Editing a minibinder against ferrous iron transport protein A

A phenylalanine set in a strand, its greasy ring between a glutamine and a serine, is the landmark of this site on ferrous iron transport protein A from Pasteurellaceae. The binder is a 73-residue minibinder made of strands and helices.

Target sequence: MQPISLLELKKGQSAVINSILHNPEFGSLDSTVTRRLRDLGFCEKTAITVIAHGFLGSPLAVRLANGAQFSLRAQEAAKIQCCRG

Starting binder: MLIETTGRWLLSDEEAPQGFWEMFDVKDEKEKEKVRNMSKEEKIEYAREYVKKEWGEETLKKVYINEIFILEN

The predicted pose of the binder on its target:
């Protein structure tokens, strides 16, 4: 089963986080962004739901299994690979 | 320059607590220098303008920003 990007989920859809990928747009800050995302709870096997899309599809509002809600730009969201159940 | 904002959604107490977190870029060198020289309060207001632009005024009214981090490398 091939994972999909968080960006491909539509409003109301849920998935399970599979991994966090490198994004070269962040350059040398990429590892820092990955660490910050993991500190917020974006970890493998964690359920995530897309709550809303901003204007022009970015940023996304997402909710993690623990109930915390976050805003992610397309750049951050593209790093998050998901598997639908 | 990547700016990390953290805070809360100001929802009714009937809902579970909600964290607010958002990143945005500052690319212009003059703008970076302005941000570096801002007080905490000025940085918070700067971030609130970003939220207004991206999510709109109604969302901005529902957000409280606690902390601003500047990430540069």
């Amino acid at each position: 089963m091939q994972p999909i990007s968080l960006l491909e989920l539509k409003k109301g859809q849920s998935a399970v986080i599979n991994s966090i990928l490198h994004n070269p747009e962040f350059g040398s800050l990429d590892s820092t962004v990955t660490r910050r995302l993991r500190d917020l709870g974006f970890c493998e096997k964690t359920a995530i739901t897309v709550i809303a899309h901003g204007f022009l599809g970015s940023p996304l509002a997402v909710r993690l299994a623990n109930g915390a809600q976050f805003s992610l730009r397309a750049q951050e969201a593209a790093k998050i690979q998901c598997c639908r159940g | 320059m990547l700016i990390e904002t953290t805070g809360r959604w100001l929802l009714s107490d009937e809902e579970a607590p909600q964290g607010f977190w958002e990143m945005f870029d500052v690319k212009d060198e003059k703008e970076k220098e302005k941000v570096r020289n801002m007080s905490k309060e000025e940085k918070i207001e700067y971030a609130r303008e970003y939220v207004k632009k991206e999510w709109g005024e109604e969302t901005l009214k529902k957000v409280y920003i606690n902390e601003i981090f500047i990430l540069e490398n």

That phenylalanine is target F70. All structures and binding verdicts here come from predictions of the interface, with no experiment behind them. Each step edits the incumbent, meaning the best design so far, and is judged against it. Edits always refer to binder residues. The first incumbent is the starting design, which cannot be placed reliably on the target.

Step 1. L2M swaps a branched leucine in the binder's first strand, with no assignable contacts, for a more flexible methionine. Predicted binding is essentially unchanged, and the edit is not kept. M2 is modelled against target F26, L29 and V33, a helical patch that suits a hydrophobic side chain, but the contact brings no clear advantage.

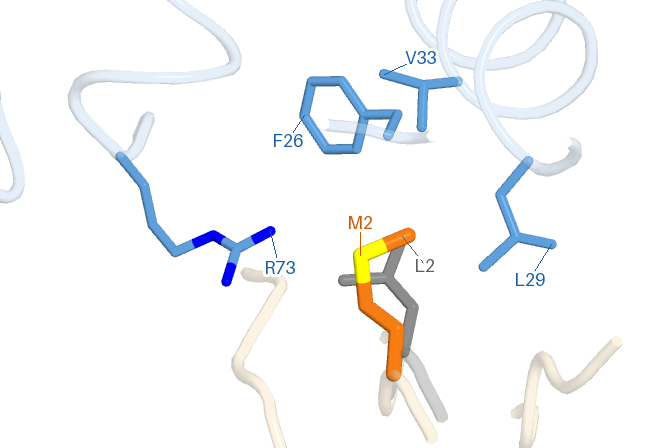
L2M beside target F26, L29, V33 and R73, with the old side chain in gray, the new one in orange and target residues in blue. In every panel, a dashed line is a polar contact in that particular model; the text goes by what most predictions agree on, which may be fewer bonds.

Step 2. L2K/Q18D/W21F puts a positive charge in the first strand, and a negative charge and a smaller ring in the second. None of the old residues has a defined partner. The variant comes out behind in the prediction and is dropped. It has no dependable placement either, so contacts cannot say which edit is responsible.

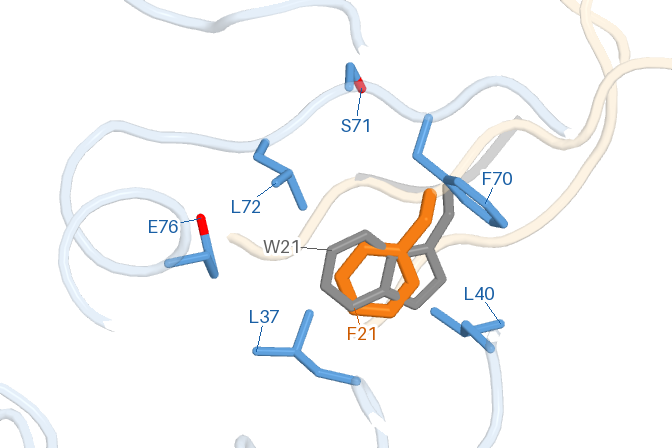
W21F with target L37, L40, F70, S71, L72 and E76.

Step 3. Q18N shortens a second-strand amide, still without known contacts, by one carbon. Predicted binding stays about level, so the incumbent stands. N18 only grazes target G67 and Q69, probably too lightly to matter.

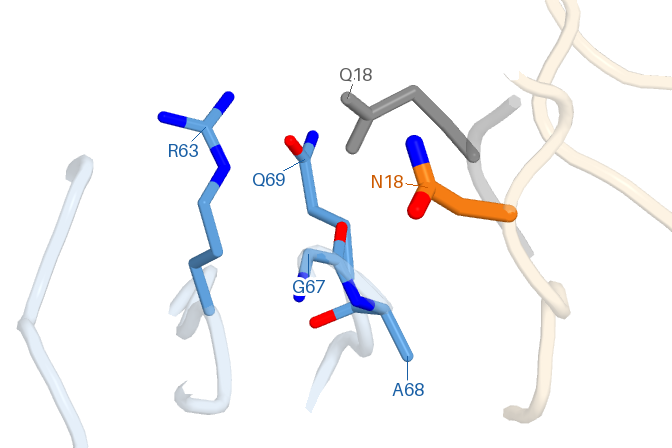
Q18N with target R63, G67, A68 and Q69.

Step 4. E4D/E22D/D25F shortens an acid in each of the first two strands and replaces another with an aromatic ring. The old residues have no established contacts. Predicted binding is reduced, and the edits are discarded. No credible binding mode emerges to explain the loss.

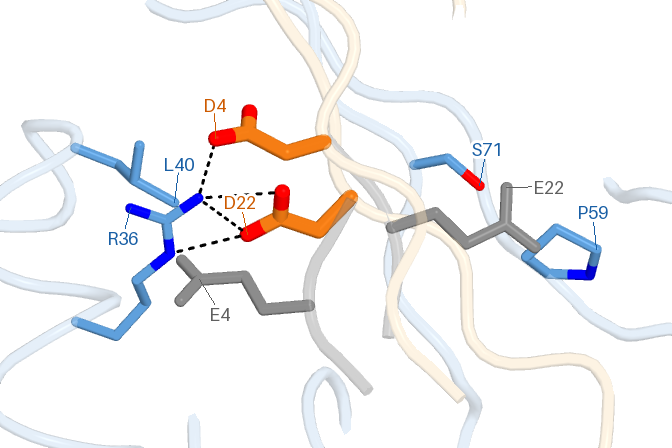
E22D and E4D with target R36, L40, P59 and S71.

Step 5. M23L/V26F reshapes two hydrophobic residues of the second strand, neither with an identified partner. The prediction puts the pair roughly even with the incumbent, which stays. Branching at one position and added bulk at the other leave the docking as uncertain as before.

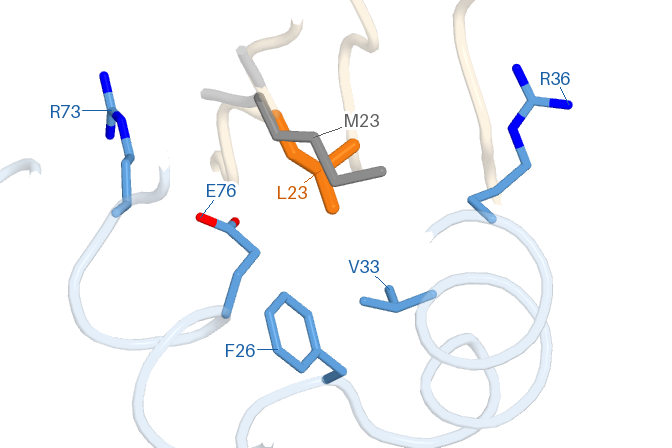
M23L with target F26, V33, R36, R73 and E76.

Step 6. F20A cuts a second-strand ring, whose contacts are undefined, back to a methyl group. Expected affinity hardly moves, and the edit is left behind. The backbone of A20 hydrogen bonds to the backbone of target Q69. That suggests strand pairing, though such a bond needs no particular side chain and yields no net gain here.

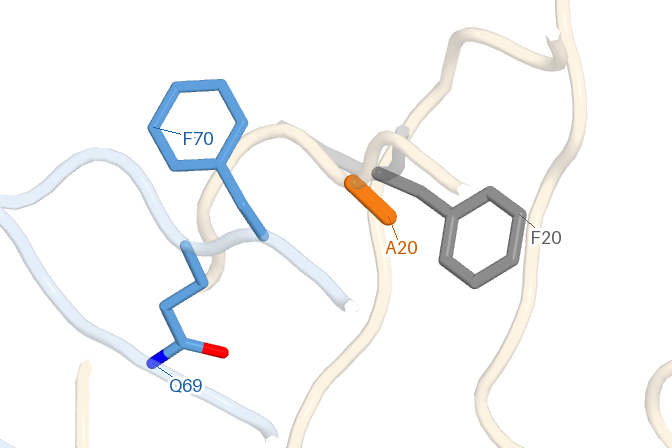
F20A with target Q69 and F70.

Step 7. E4D/F20Q/D25A shortens the first-strand acid, while the second strand trades a ring for an amide and loses a charge. Again there are no trustworthy starting contacts. The combination is expected to reduce affinity and is rejected. The variant finds no settled position, so the cause stays open.

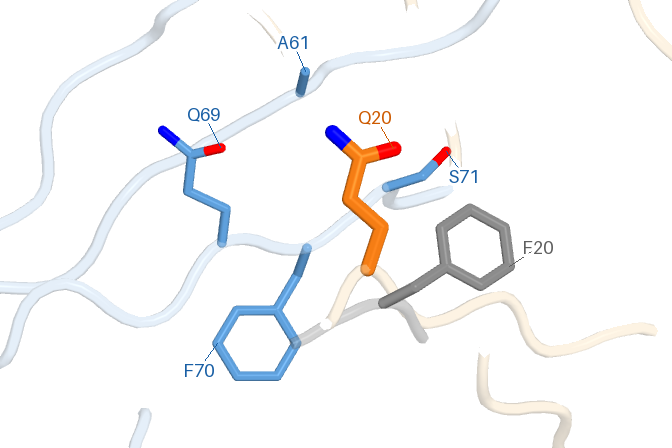
F20Q with target A61, Q69, F70 and S71.

Step 8. Q18Y/N73L replaces two amides of unknown contacts, one with an aromatic ring in the second strand and one with leucine at the binder's C terminus. This design falls behind in the prediction and is set aside. The added hydrophobic surface produces no convincing complex, and the two effects cannot be separated.

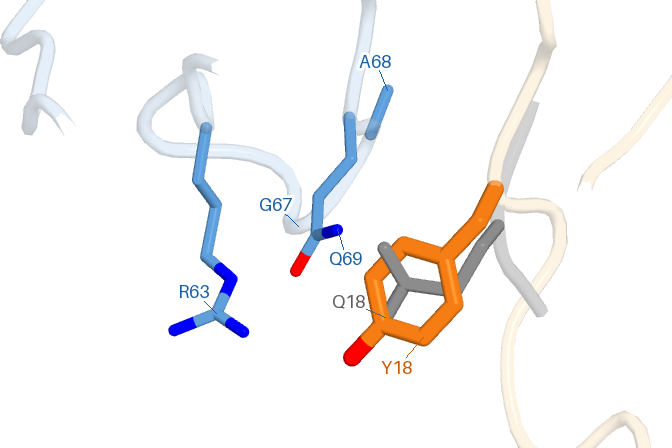
Q18Y with target R63, G67, A68 and Q69.

Step 9. A16E/W21Y adds an acid to a loop and exchanges a second-strand tryptophan for tyrosine. Neither old residue has a defined contact. Predicted binding is greatly improved, and this becomes the incumbent. The binder now docks clearly, with Y21 resting against target L40 and F70 and its backbone hydrogen bonded to the backbones of target Q69 and S71. E16 makes no lasting contact. Plausibly the smaller ring fits the hydrophobic patch while letting the two strands pair, but the edits arrive together, so a contribution from E16 cannot be excluded.

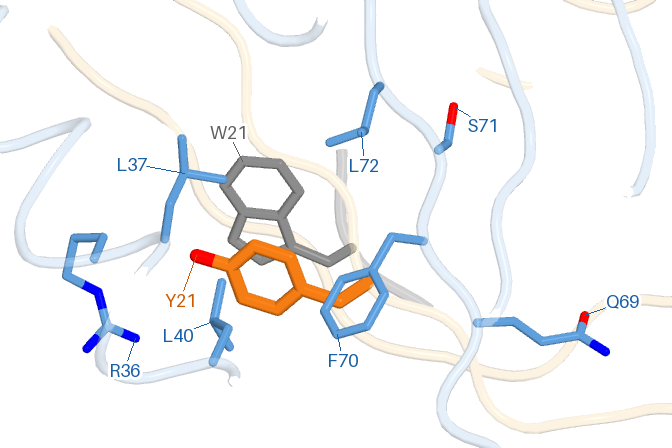
W21Y with target R36, L37, L40, Q69, F70, S71 and L72.

Step 10. E22S/K43L/T59I alters three regions. In the second strand, E22 lies against target S71 and hydrogen bonds to it. K43 in the second helix has no consistent target contact, and loop residue T59 just brushes target A52 and H53. The trio comes out ahead in the prediction and is carried forward. S22 only skims target S71, L43 stays out of contact, and I59 settles on target G54. Elsewhere, binder L71 gains a contact with target R36. Glycine leaves its backbone open to a hydrophobic neighbor, so I59 may help by covering it, although no single edit can be credited.

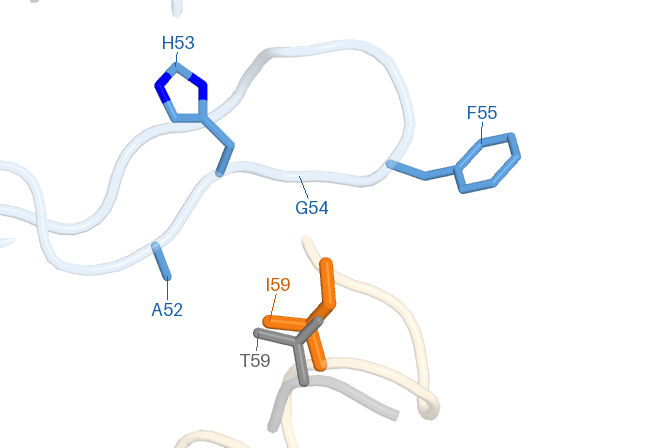
T59I with target A52, H53, G54 and F55.

Step 11. E4D/K27E shortens one charged residue and reverses another. In the incumbent, E4 lies along target R36 and forms a salt bridge with it, while K27, in a loop, hydrogen bonds to the backbone of target E25. Predicted binding is sharply reduced, so the incumbent stays. The variant loses its defined placement. Aspartate may fall short of the arginine, and glutamate cannot donate the lysine's hydrogen bond and may be repelled by target E25. Either could account for the loss.

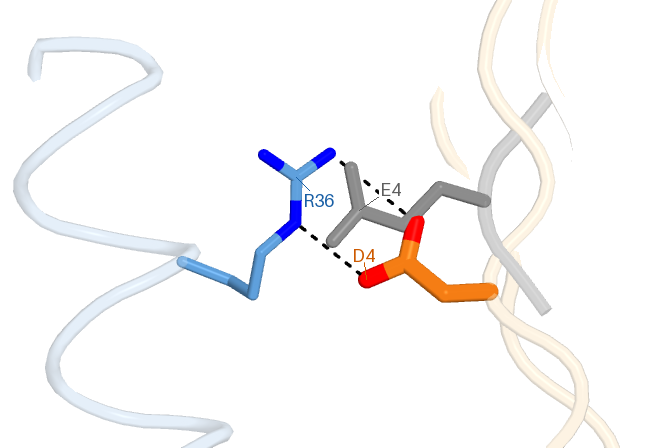
E4D with target R36.

Step 12. W55E puts an acid in place of a tryptophan in the second helix. The indole spreads across target A52, H53, G54, P59, L60 and A61, and W55 also hydrogen bonds to target S71. The edit is expected to reduce affinity severely and is not kept. No reliable complex remains. A broad, flat ring seems well matched to this surface of mostly small or nonpolar residues, whereas glutamate covers less of it and brings a charge that is costly to bury.

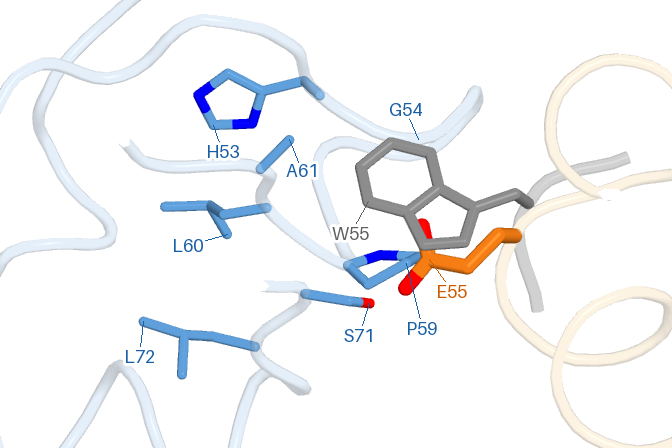
W55E, overlaid on the earlier design's pose, with target H53, G54, P59, L60, A61, S71 and L72.

Step 13. L2Y/E4T changes two first-strand residues facing the target's helical region, where L2 touches V33 and E4 pairs with R36. The variant lands far behind in the prediction and is dropped. Its contacts can no longer be assigned. Threonine cannot make a salt bridge and tyrosine may crowd the helix, but this step does not divide the blame.

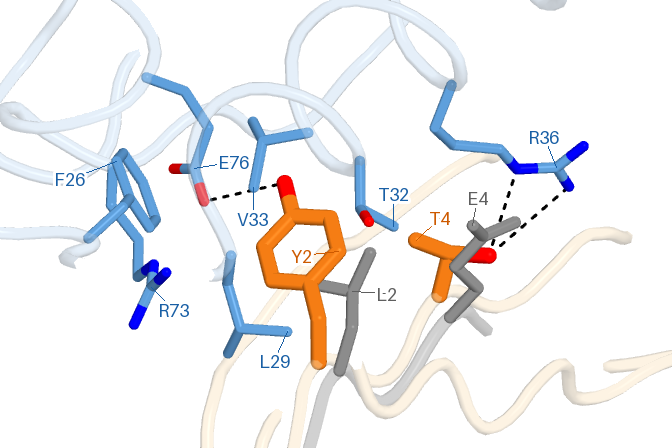
L2Y and E4T with target F26, L29, T32, V33, R36, R73 and E76.

Step 14. E4N/K27M neutralizes both the acid that pairs with target R36 and the lysine that reaches the backbone of target E25. Expected affinity drops steeply, and neither edit is retained. The docking becomes uncertain. Since no new charge is introduced, the likely cause is the loss of one or both polar links.

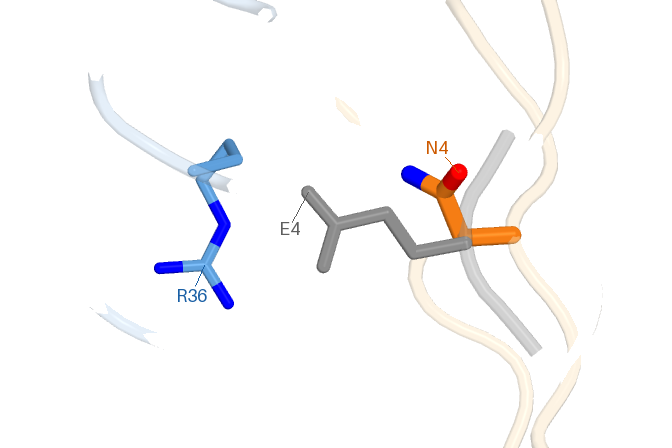
E4N, overlaid on the earlier design's pose, with target R36.

Step 15. E4D/Y21M shortens the partner of target R36 and replaces the tyrosine that sits on target L40 and F70 and pairs with Q69 and S71. Predicted binding is much reduced, leaving the incumbent in place. The model offers no firm binding mode. Methionine could make the same backbone bonds but may brace them less well than a rigid ring. With E4D also present, its own cost is unknown.

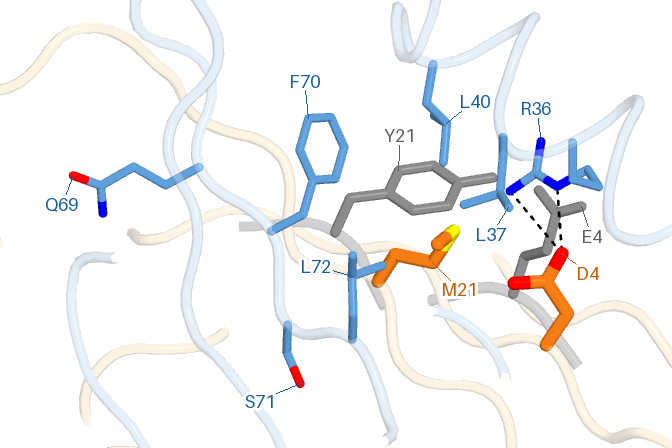
Y21M and E4D with target R36, L37, L40, Q69, F70, S71 and L72.

Step 16. Q18F places a phenyl ring in the second strand, where the glutamine rests against target Q69. It comes out far behind in the prediction and is rejected. The binder no longer has a dependable position. A bulky nonpolar ring may suit this polar neighbor poorly, or may disturb the binder's own strand. That fits the neutral result for Q18N and the losses in the sets containing Q18Y and the charged Q18D, though those all come from the starting design.

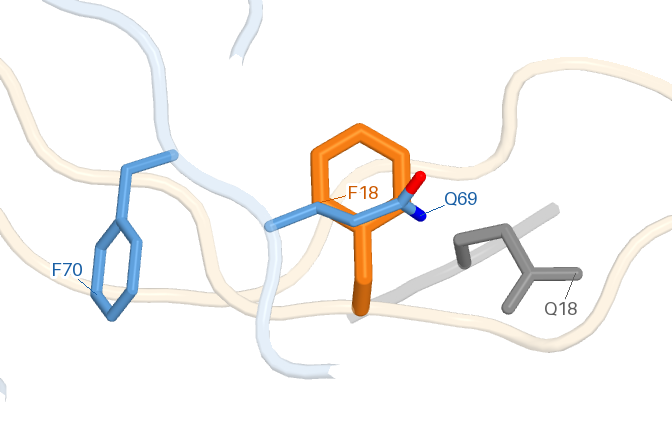
Q18F with target Q69 and F70.

Step 17. L2F enlarges the first-strand leucine that contacts target V33 while keeping it hydrophobic. The prediction shows a large reduction in binding, so leucine stays. There is no trustworthy complex to inspect, but shape is a reasonable suspect. Flexible methionine is neutral in the starting design, whereas a rigid ring, here and possibly in L2Y, may not fit against the helix.

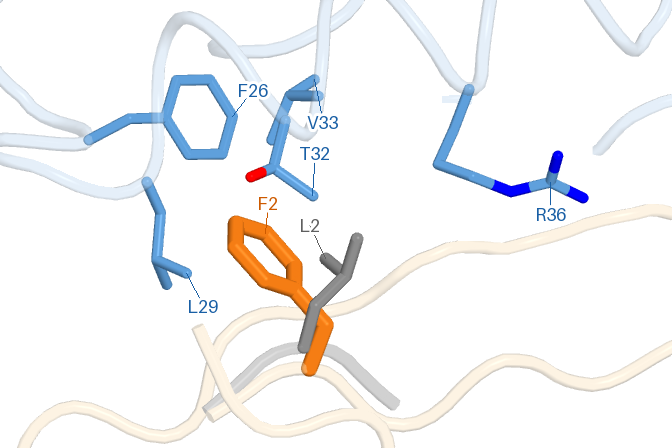
L2F, overlaid on the earlier design's pose, with target F26, L29, T32, V33 and R36.

Step 18. T6S removes a methyl group from a first-strand residue with no persistent target contact. The edit is expected to enhance affinity, and the variant takes over as incumbent. S6 does not engage the target either, so contacts do not explain the gain. An indirect effect on how the strand sits is possible.

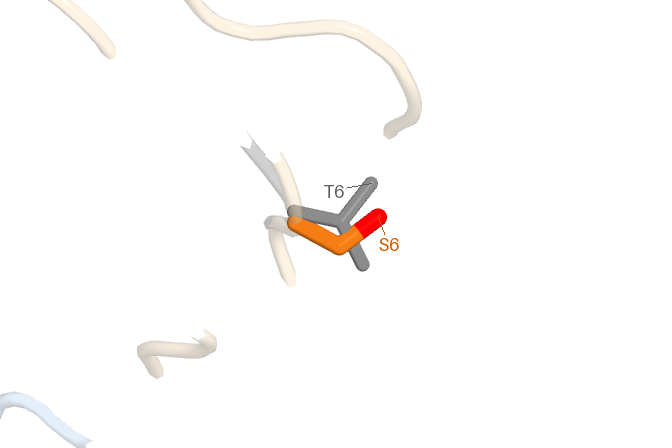
T6S, with no target residue near enough to be drawn.

Step 19. E4D, on its own, takes one methylene out of the glutamate that lies along target R36 and forms the salt bridge. Predicted binding is greatly reduced, and the incumbent is retained. The defined docking disappears even though the charge is preserved, which suggests that reach and geometry matter. This edit could be enough to explain steps 11 and 15, so those say little about K27E or Y21M individually.

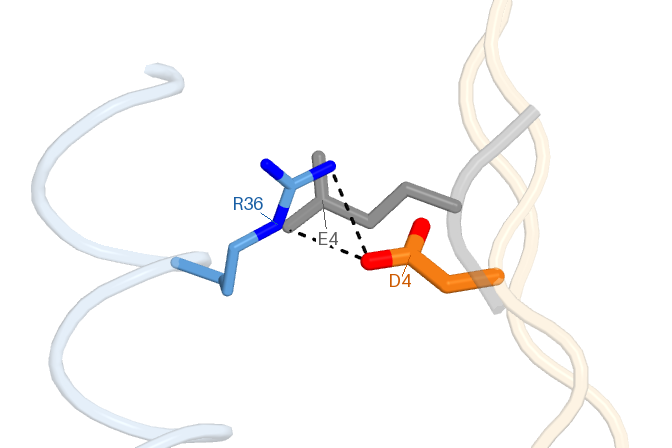
E4D beside target R36.

The best design overall is the one from step 18, carrying T6S/A16E/W21Y/E22S/K43L/T59I. It comes out far ahead of the start in the prediction, with a confidently modelled interface.

Final binder: MLIETSGRWLLSDEEEPQGFYSMFDVKDEKEKEKVRNMSKEELIEYAREYVKKEWGEEILKKVYINEIFILEN

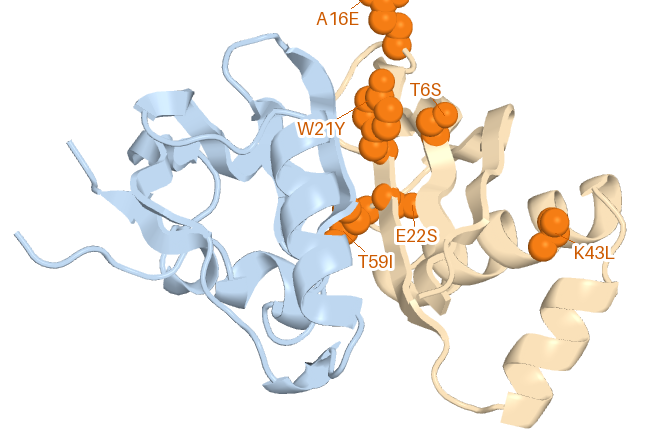
The whole final complex, with the target in pale blue, the binder in pale orange and side chains that differ from the start as orange spheres.

So what does this target want? The predictions favor a binder strand that pairs with the target backbone at Q69 and S71, with a tyrosine at binder position 21 covering target L40 and F70. Around that pairing, binder W9 contacts target A61, F70 and S71, binder Q18 and F20 lean on target Q69, and binder M23 meets target L37 and E76. On one flank, the models favor tryptophan at binder position 55 over target A52 to G54 and P59 to A61, with binder I59 also on G54. On the other, they favor an aliphatic leucine at position 2 against target V33 and a full-length glutamate at position 4 for target R36.

Polar links complete the modelled interface. Binder D13, E14 and D25 form salt bridges with target K11, R63 and R73 respectively, although D25 also sits near the like charge of target E76. Binder Y50 hydrogen bonds to target R73, and binder K27 to the backbone of target E25. None of these is tested alone, so their individual worth is uncertain. Serine is favored over threonine at binder position 6, without an evident contact.

The clearest things to avoid, each a large predicted loss as a single edit, are shortening E4 to aspartate, replacing W55 with glutamate, and putting phenylalanine at position 2 or 18. In these predictions, keeping a residue's charge or hydrophobicity is not enough when its length or shape no longer suits the target.